User: The surface to cover is a largely greasy patch of strands, edged by a helix and some loops, on the CRISPR-associated endoribonuclease Cas2 from Arcticibacterium luteifluviistationis. The binder is a 63-residue minibinder.
Target sequence: MIYMVLYDITNNSIRKRIANRLIAEGYERLQLSVYLGNKNLKNDKKLWPVFCQWIEKDNGKMAIMKLPPTVVQNIHLEGEQMIDFEYLLGQKFCMFV
Starting design: MSFNIEKLFAELHPLVVKEGSEDEKEVKEYLKDLIKVLRFFADNKSPEAKKLIEEIEKDAKKF

The two are predicted to dock like this:
């Protein structure tokens, strides 16, 4: 299951902190402040409250929503080659036996 | 805002309507979530957001 994380933050330090942590959790950047991952961030009881605190401190906004598989399969980013959908969907983790 | 929510969702919205999602319940939930998130981020009086919401609602009636 793929989840899209979107956030609107004006403080550069907080925005970068969120981005770095999403990358560390295996999320891929779709575009600035929009990330895709295979984890529902709301279920991370340690990380989710921290993101909420950072967002609230800057009077920002954050949302997470599920993407249907057909949407993920058909996403085409105009002029962008920053997302590897095979990797994100776990296909790059194939083990050779 | 770091992104243009209206442009992003205009590109995302047709993808589920275009091709063979067999689960009408999942499609309906997705379209409802698009509307919620769009309203959450969009400027209060954005005509682009209003138009897009109307298009999404129209397509949701198909399911």
């Amino acid at each position: 299951m793929i989840y899209m994380v979107l956030y609107d933050i004006t403080n550069n330090s907080i925005r970068k902190r969120i981005a770095n942590r999403l990358i560390a959790e295996g999320y891929e950047r779709l575009q600035l402040s929009v990330y895709l991952g295979n984890k529902n961030l709301k279920n991370d009881k340690k990380l989710w409250p921290v993101f909420c605190q950072w967002i609230e401190k800057d009077n920002g906004k954050m949302a997470i929503m599920k993407l249907p598989p057909t949407v993920v399969q058909n996403i085409h980013l105009e002029g962008e080659q920053m997302i590897d959908f095979e990797y994100l969907l776990g296909q790059k983790f194939c083990m050779f036996v | 805002m770091s992104f243009n929510i209206e442009k992003l969702f205009a590109e995302l919205h047709p993808l589920v309507v275009k091709e063979g999602s067999e689960d009408e319940k999942e499609v309906k939930e997705y379209l409802k979530d698009l509307i919620k998130v769009l309203r959450f981020f969009a400027d209060n009086k954005s005509p682009e957001a209003k138009k897009l919401i109307e298009e999404i609602e129209k397509d949701a009636k198909k399911f």
How does the binder sit on that patch?

Reply: Its first two helices and the loop before them do the covering. On helix 2, the binder's F41 packs against the target's L6, Y7, D8, K61, M62 and A63, while V37, L34 and Y30 line up along A63, M65, P68 and V71. On helix 1, L12, L15 and V16 face the target's M4, V71, N74 and I75. All of this comes from modelled structures, so take every effect on binding below as a prediction, not a measurement. The starting design is the first current lead.

User: Take D33P, in helix 2. D33 only grazes the target's M65. Claim: this design is predicted to bind better than the current lead. Agree?

Reply: Disagree; it's predicted to be about equal, so the start remains the lead. P33 still only grazes M65. Nearby, the binder's F9 picks up M65 while Y30 lets go of M65 and V71. The likely reason is that D33 had little contact to lose.

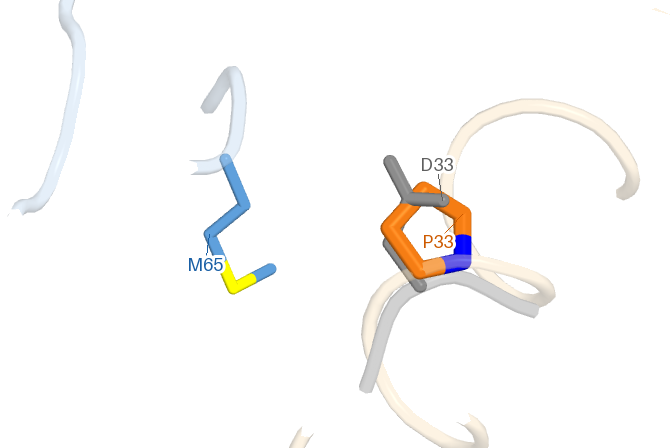
D33P, with the old side chain in gray, the new one in orange and the target's M65 in blue. Each close-up shows one of several predicted models, with close polar atoms joined by dashes; the text goes by what most predictions agree on, which may be fewer bonds.

User: Next is F41I, at the helix 2 residue that packs on L6, Y7, D8, K61, M62 and A63 of the target. How should it rank against the current lead?

Reply: Far below it, by prediction, and the lead is unchanged. The model gives no trustworthy placement for this design, so there are no new contacts to read. My inference is that isoleucine, smaller and without an aromatic ring, can't fill the space phenylalanine does.

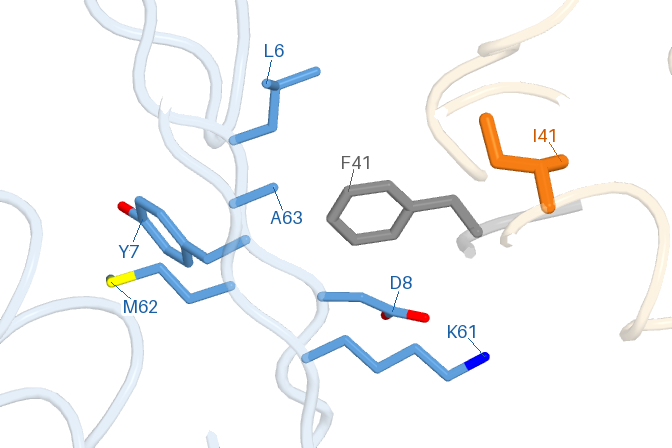
F41I, laid onto the earlier design's pose, with the target's L6, Y7, D8, K61, M62 and A63.

User: What's the verdict on V37D? V37 sits in helix 2 against the target's A63 and M65.

Reply: Unfavourable: predicted binding is far weaker, and the start stays in the lead. Again the model can't settle on a pose. Aspartate probably fails here because it puts a negative charge where the target offers greasy side chains.

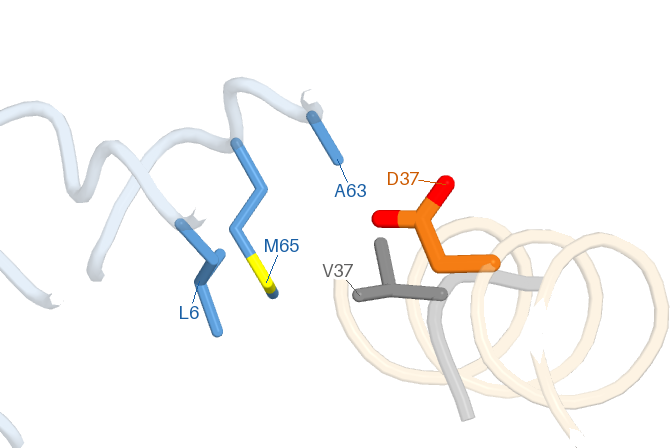
V37D, laid onto the earlier design's pose, with the target's L6, A63 and M65.

User: And E26Y, near the start of helix 2, where E26 rests on the target's P68? Does predicted binding go down?

Reply: Yes, it goes down a long way, and the lead holds. No reliable pose comes out, so the contacts can't say why. Tyrosine is bulkier than glutamate and lacks its negative charge; either difference could matter.

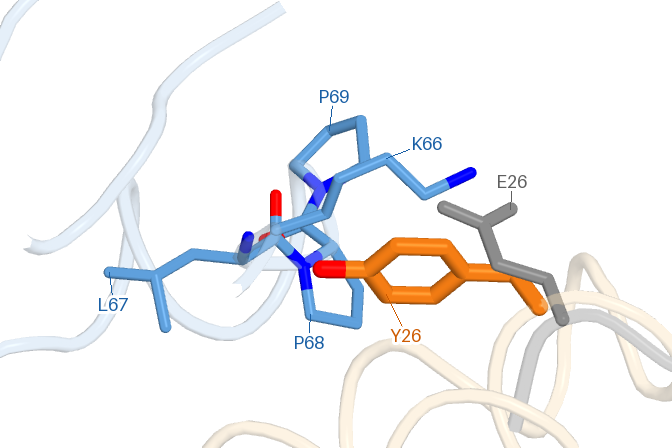
E26Y, laid onto the earlier design's pose, with the target's K66, L67, P68 and P69.

User: Back to position 41 with F41Y, which keeps the ring and adds a hydroxyl. F41 still has its six target neighbours in the current lead. Does the edit favour binding or disfavour it?

Reply: It disfavours it, the models predict, so this design isn't carried forward. The binder shifts on the surface, and Y41 keeps only the target's L6 and Y7. In the loop, F3 trades L6 and S33 for Q31, and S2 loses its hydrogen bond to S33. The added polar group probably suits this mostly greasy spot poorly.

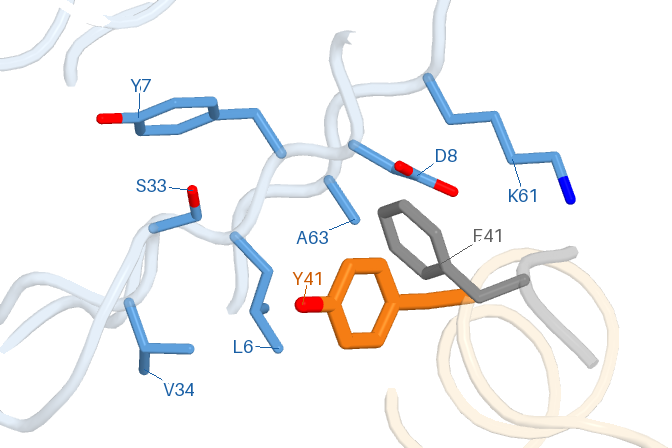
F41Y, with the target's L6, Y7, D8, S33, V34, K61 and A63.

User: Now L12Y, in helix 1. L12 packs on the target's M4 and I75. Should I prioritize it?

Reply: No particular reason to; predicted binding is about unchanged, and the start is still the lead. Y12 keeps I75 but drops M4, the binder's L15 loses V71 and I75, and S2 loses its hydrogen bond to S33. Tyrosine's ring may make up for some of that, though the contacts alone would suggest a loss.

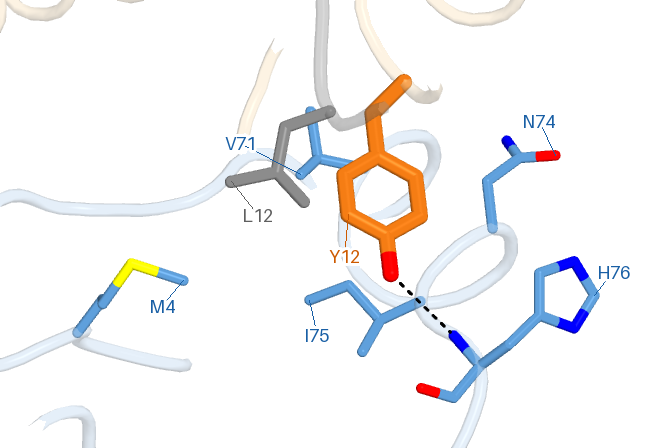
L12Y, with the target's M4, V71, N74, I75 and H76.

User: Consider E24A, in helix 2. E24 has no steady contact with the target. Claim: this design is a better binder than the current lead. Agree?

Reply: Agree, it's predicted to bind better, and it becomes the current lead. A24 doesn't touch the target either, so the contacts don't explain the gain. One possibility is relief inside the binder, where E24 shares a short stretch with other acids: E22, D23 and E26.

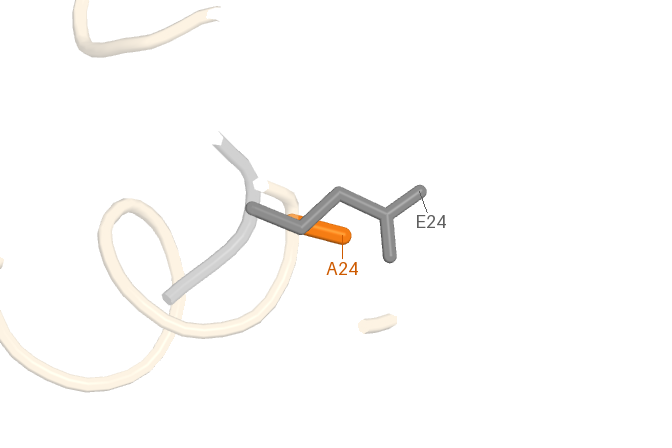
E24A, where no target residue is close enough to be drawn.

User: On top of A24, try E11Q. E11, in helix 1, just brushes the target's I75 and H76. Where does it rank?

Reply: Below the current lead, by prediction, so E11 stays. Q11 now packs on the target's L77, and the binder's E19 gains N74. Those are added contacts, so they don't account for the drop. The edit removes a negative charge, but whether that is the cause is open.

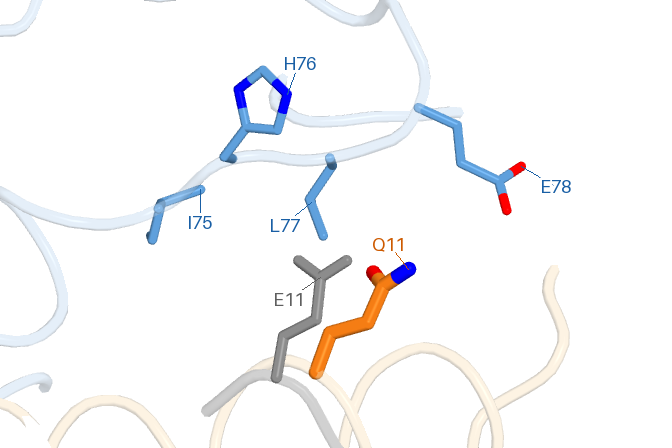
E11Q, with the target's I75, H76, L77 and E78.

User: What's the verdict on F41Y when it's made in the A24 lead? F41 has the same six target neighbours there.

Reply: Unfavourable, with far weaker binding predicted; F41 stays. Y41 holds on to L6 alone. Elsewhere the binder's M1 loses D8, L8 loses V34 and L15 loses I75. As before, a hydroxyl seems out of place in this greasy setting.

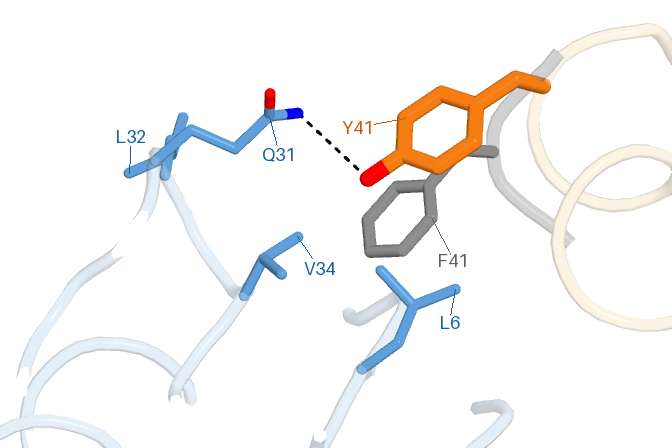
F41Y, with the old binder laid onto the new pose and the target's L6, Q31, L32 and V34.

User: And L12Y in the A24 lead, where L12 again packs on M4 and I75? Is predicted binding going down?

Reply: Yes, far down, and the lead doesn't change. Y12 touches the target's I75 and E78 but not M4. The binder's E26 gains P68, while L15 loses I75 and L34 loses M65. A larger, more polar side chain probably fits less well than leucine, yet the same edit came out level in the starting design, so its cost depends on the rest of the binder.

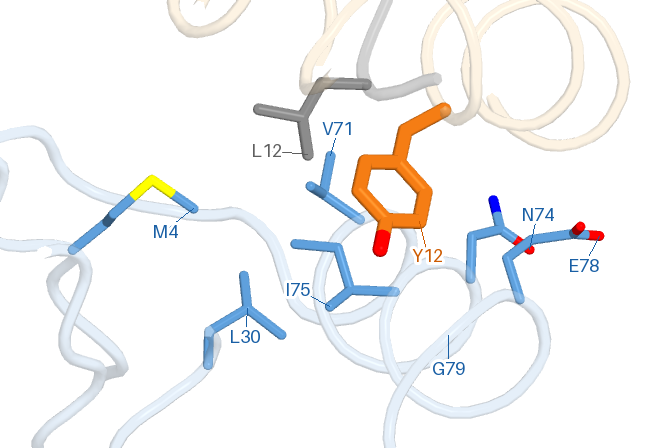
L12Y, with the target's M4, L30, V71, N74, I75, E78 and G79.

User: Let's look at E19Y, at the end of helix 1. E19 makes a hydrogen bond to the target's T70 through its backbone. Does the edit favour binding?

Reply: It's predicted to favour it, and A24 plus Y19 is now the current lead. Y19 keeps the backbone bond, and its side chain packs on the target's T70, V71 and N74. Some contacts go: F9 with M4, L15 with V71, and Y30 with L67. The gain probably comes from a broad aromatic ring covering surface that glutamate left open.

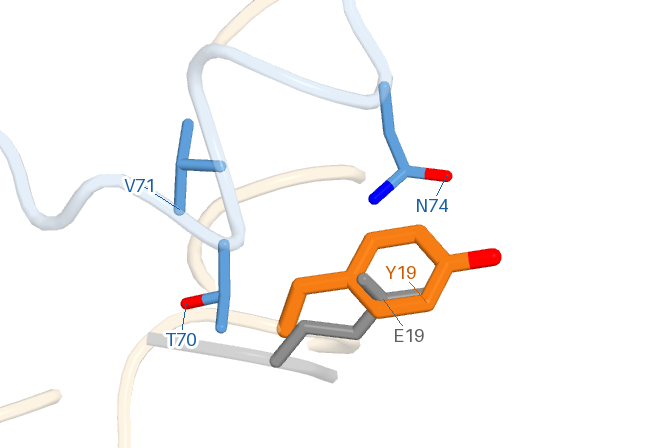
E19Y, with the target's T70, V71 and N74.

User: Should I prioritize F41I in this new lead? F41 still packs on L6, Y7, D8, K61, M62 and A63.

Reply: No, deprioritize it; predicted binding falls far, and F41 is kept. This time there's a pose to inspect, and I41 only skims the target's L6, D8, K61 and A63. The binder's L12 loses M4, L15 loses N74 and Y19 loses T70, despite new contacts from I5 and L8. Isoleucine again looks too small for the job.

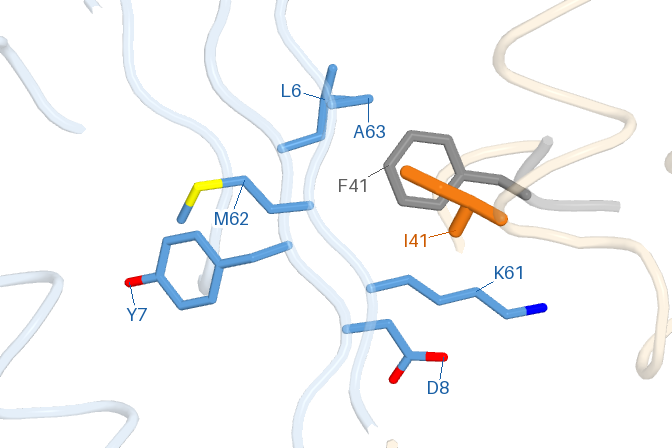
F41I, with the target's L6, Y7, D8, K61, M62 and A63.

User: What about V16P? V16 is in helix 1 and packs on the target's V71. Claim: this design binds better than the current lead.

Reply: Agree, as a prediction. The lead now carries A24, Y19 and P16. P16 packs on both T70 and V71 of the target. The backbone hydrogen bond to T70 passes from Y19 to its neighbour G20, and L15 regains V71. Proline is compact and greasy, which suits V71, and the rearranged contacts around T70 may help too.

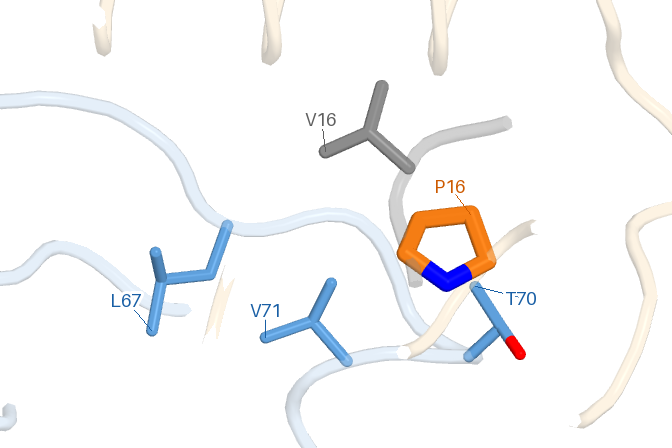
V16P, with the target's L67, T70 and V71.

User: How should N4D be ranked? N4 is in the loop before helix 1 and has no steady contact with the target.

Reply: Far below the current lead, the models predict, so N4 stays. D4 doesn't reach the target either, but the binder shifts: L12 loses I75 and G20 loses its backbone bond to T70, while V37 gains M65. The edit adds a negative charge, though the contacts don't show how that would cause the shift.

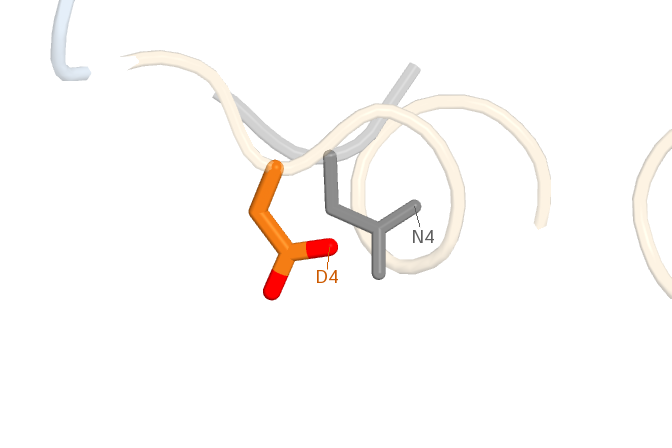
N4D, with the old binder laid onto the new pose, where no target residue is close enough to be drawn.

User: What's the verdict on F40L? F40, in helix 2, packs on the target's K61 and A63 and has a backbone hydrogen bond to K61.

Reply: Neutral: predicted binding is about the same, and the lead keeps F40. L40 retains the backbone bond and the packing on K61 but gives up A63. Leucine is also greasy, which probably covers most of what's needed here.

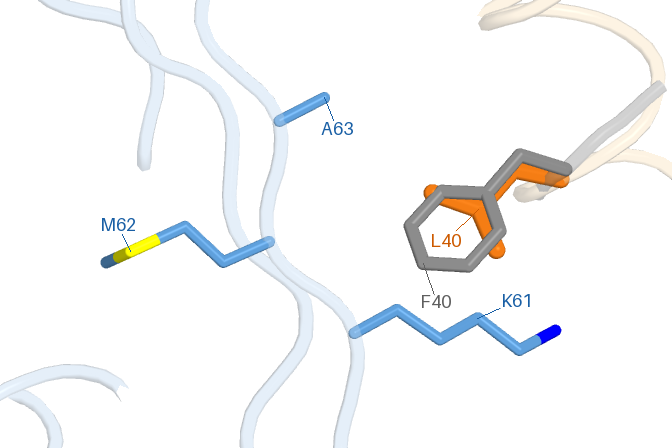
F40L, with the target's K61, M62 and A63.

User: With Y19T, position 19 gets a small side chain. In the current lead, Y19 packs on the target's N74. Does predicted binding go down?

Reply: Yes, far down, and Y19 stays. T19 has no steady contact with the target. The binder's P16 loses T70 and G20 loses its backbone bond to T70, while V37 gains M65. Threonine is probably too small to replace the ring's contact.

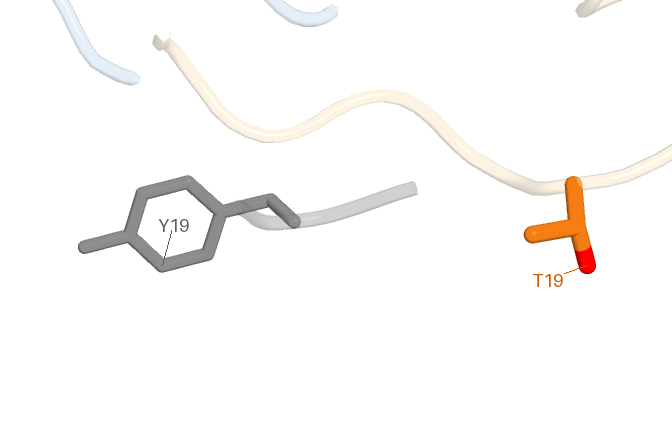
Y19T, with the old binder laid onto the new pose, where no target residue is close enough to be drawn.

User: So which design comes out on top?

Reply: The one carrying E24A, E19Y and V16P, predicted to bind far better than the start.
Final design: MSFNIEKLFAELHPLPVKYGSEDAKEVKEYLKDLIKVLRFFADNKSPEAKKLIEEIEKDAKKF

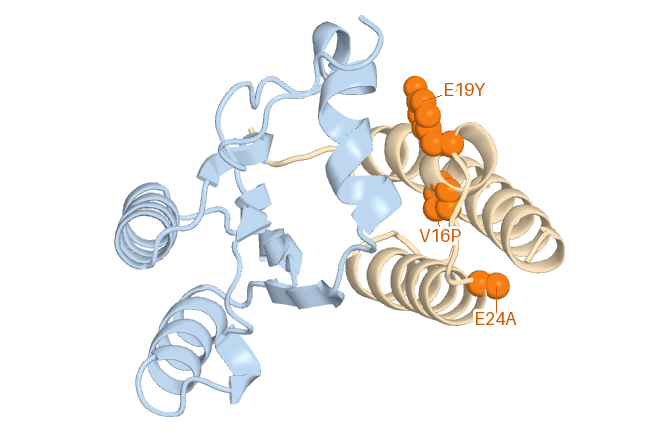
The whole final complex, with the target in pale blue, the binder in pale orange and the side chains that differ from the start as orange spheres.

User: What does this target want from a binder, then?

Reply: Above all, the predictions favor phenylalanine at 41, against the target's L6, Y7, D8, K61, M62 and A63. Isoleucine and tyrosine both lose there, each in two versions of the binder. Position 37 faces A63 and M65 and should stay greasy; aspartate fails badly. Position 40 is more forgiving, since leucine comes out level with phenylalanine.

On helix 1, leucine at 12 is the safer choice beside M4 and I75, because tyrosine is level in one version and far worse in another. Near T70, V71 and N74, the predictions favor a tyrosine at 19, over both glutamate and threonine, and a proline at 16 in place of valine. L15, Y30 and L34 also touch the target's greasy patch, but no edit tests them directly.

Contact isn't everything. Alanine at 24 helps without touching the target, while N4D hurts without touching it, and D33 accepts proline at no clear cost. Keep E11 over glutamine and E26 over tyrosine, though the reasons remain unclear. What to avoid is charge at 37, and a smaller or more polar side chain at 41.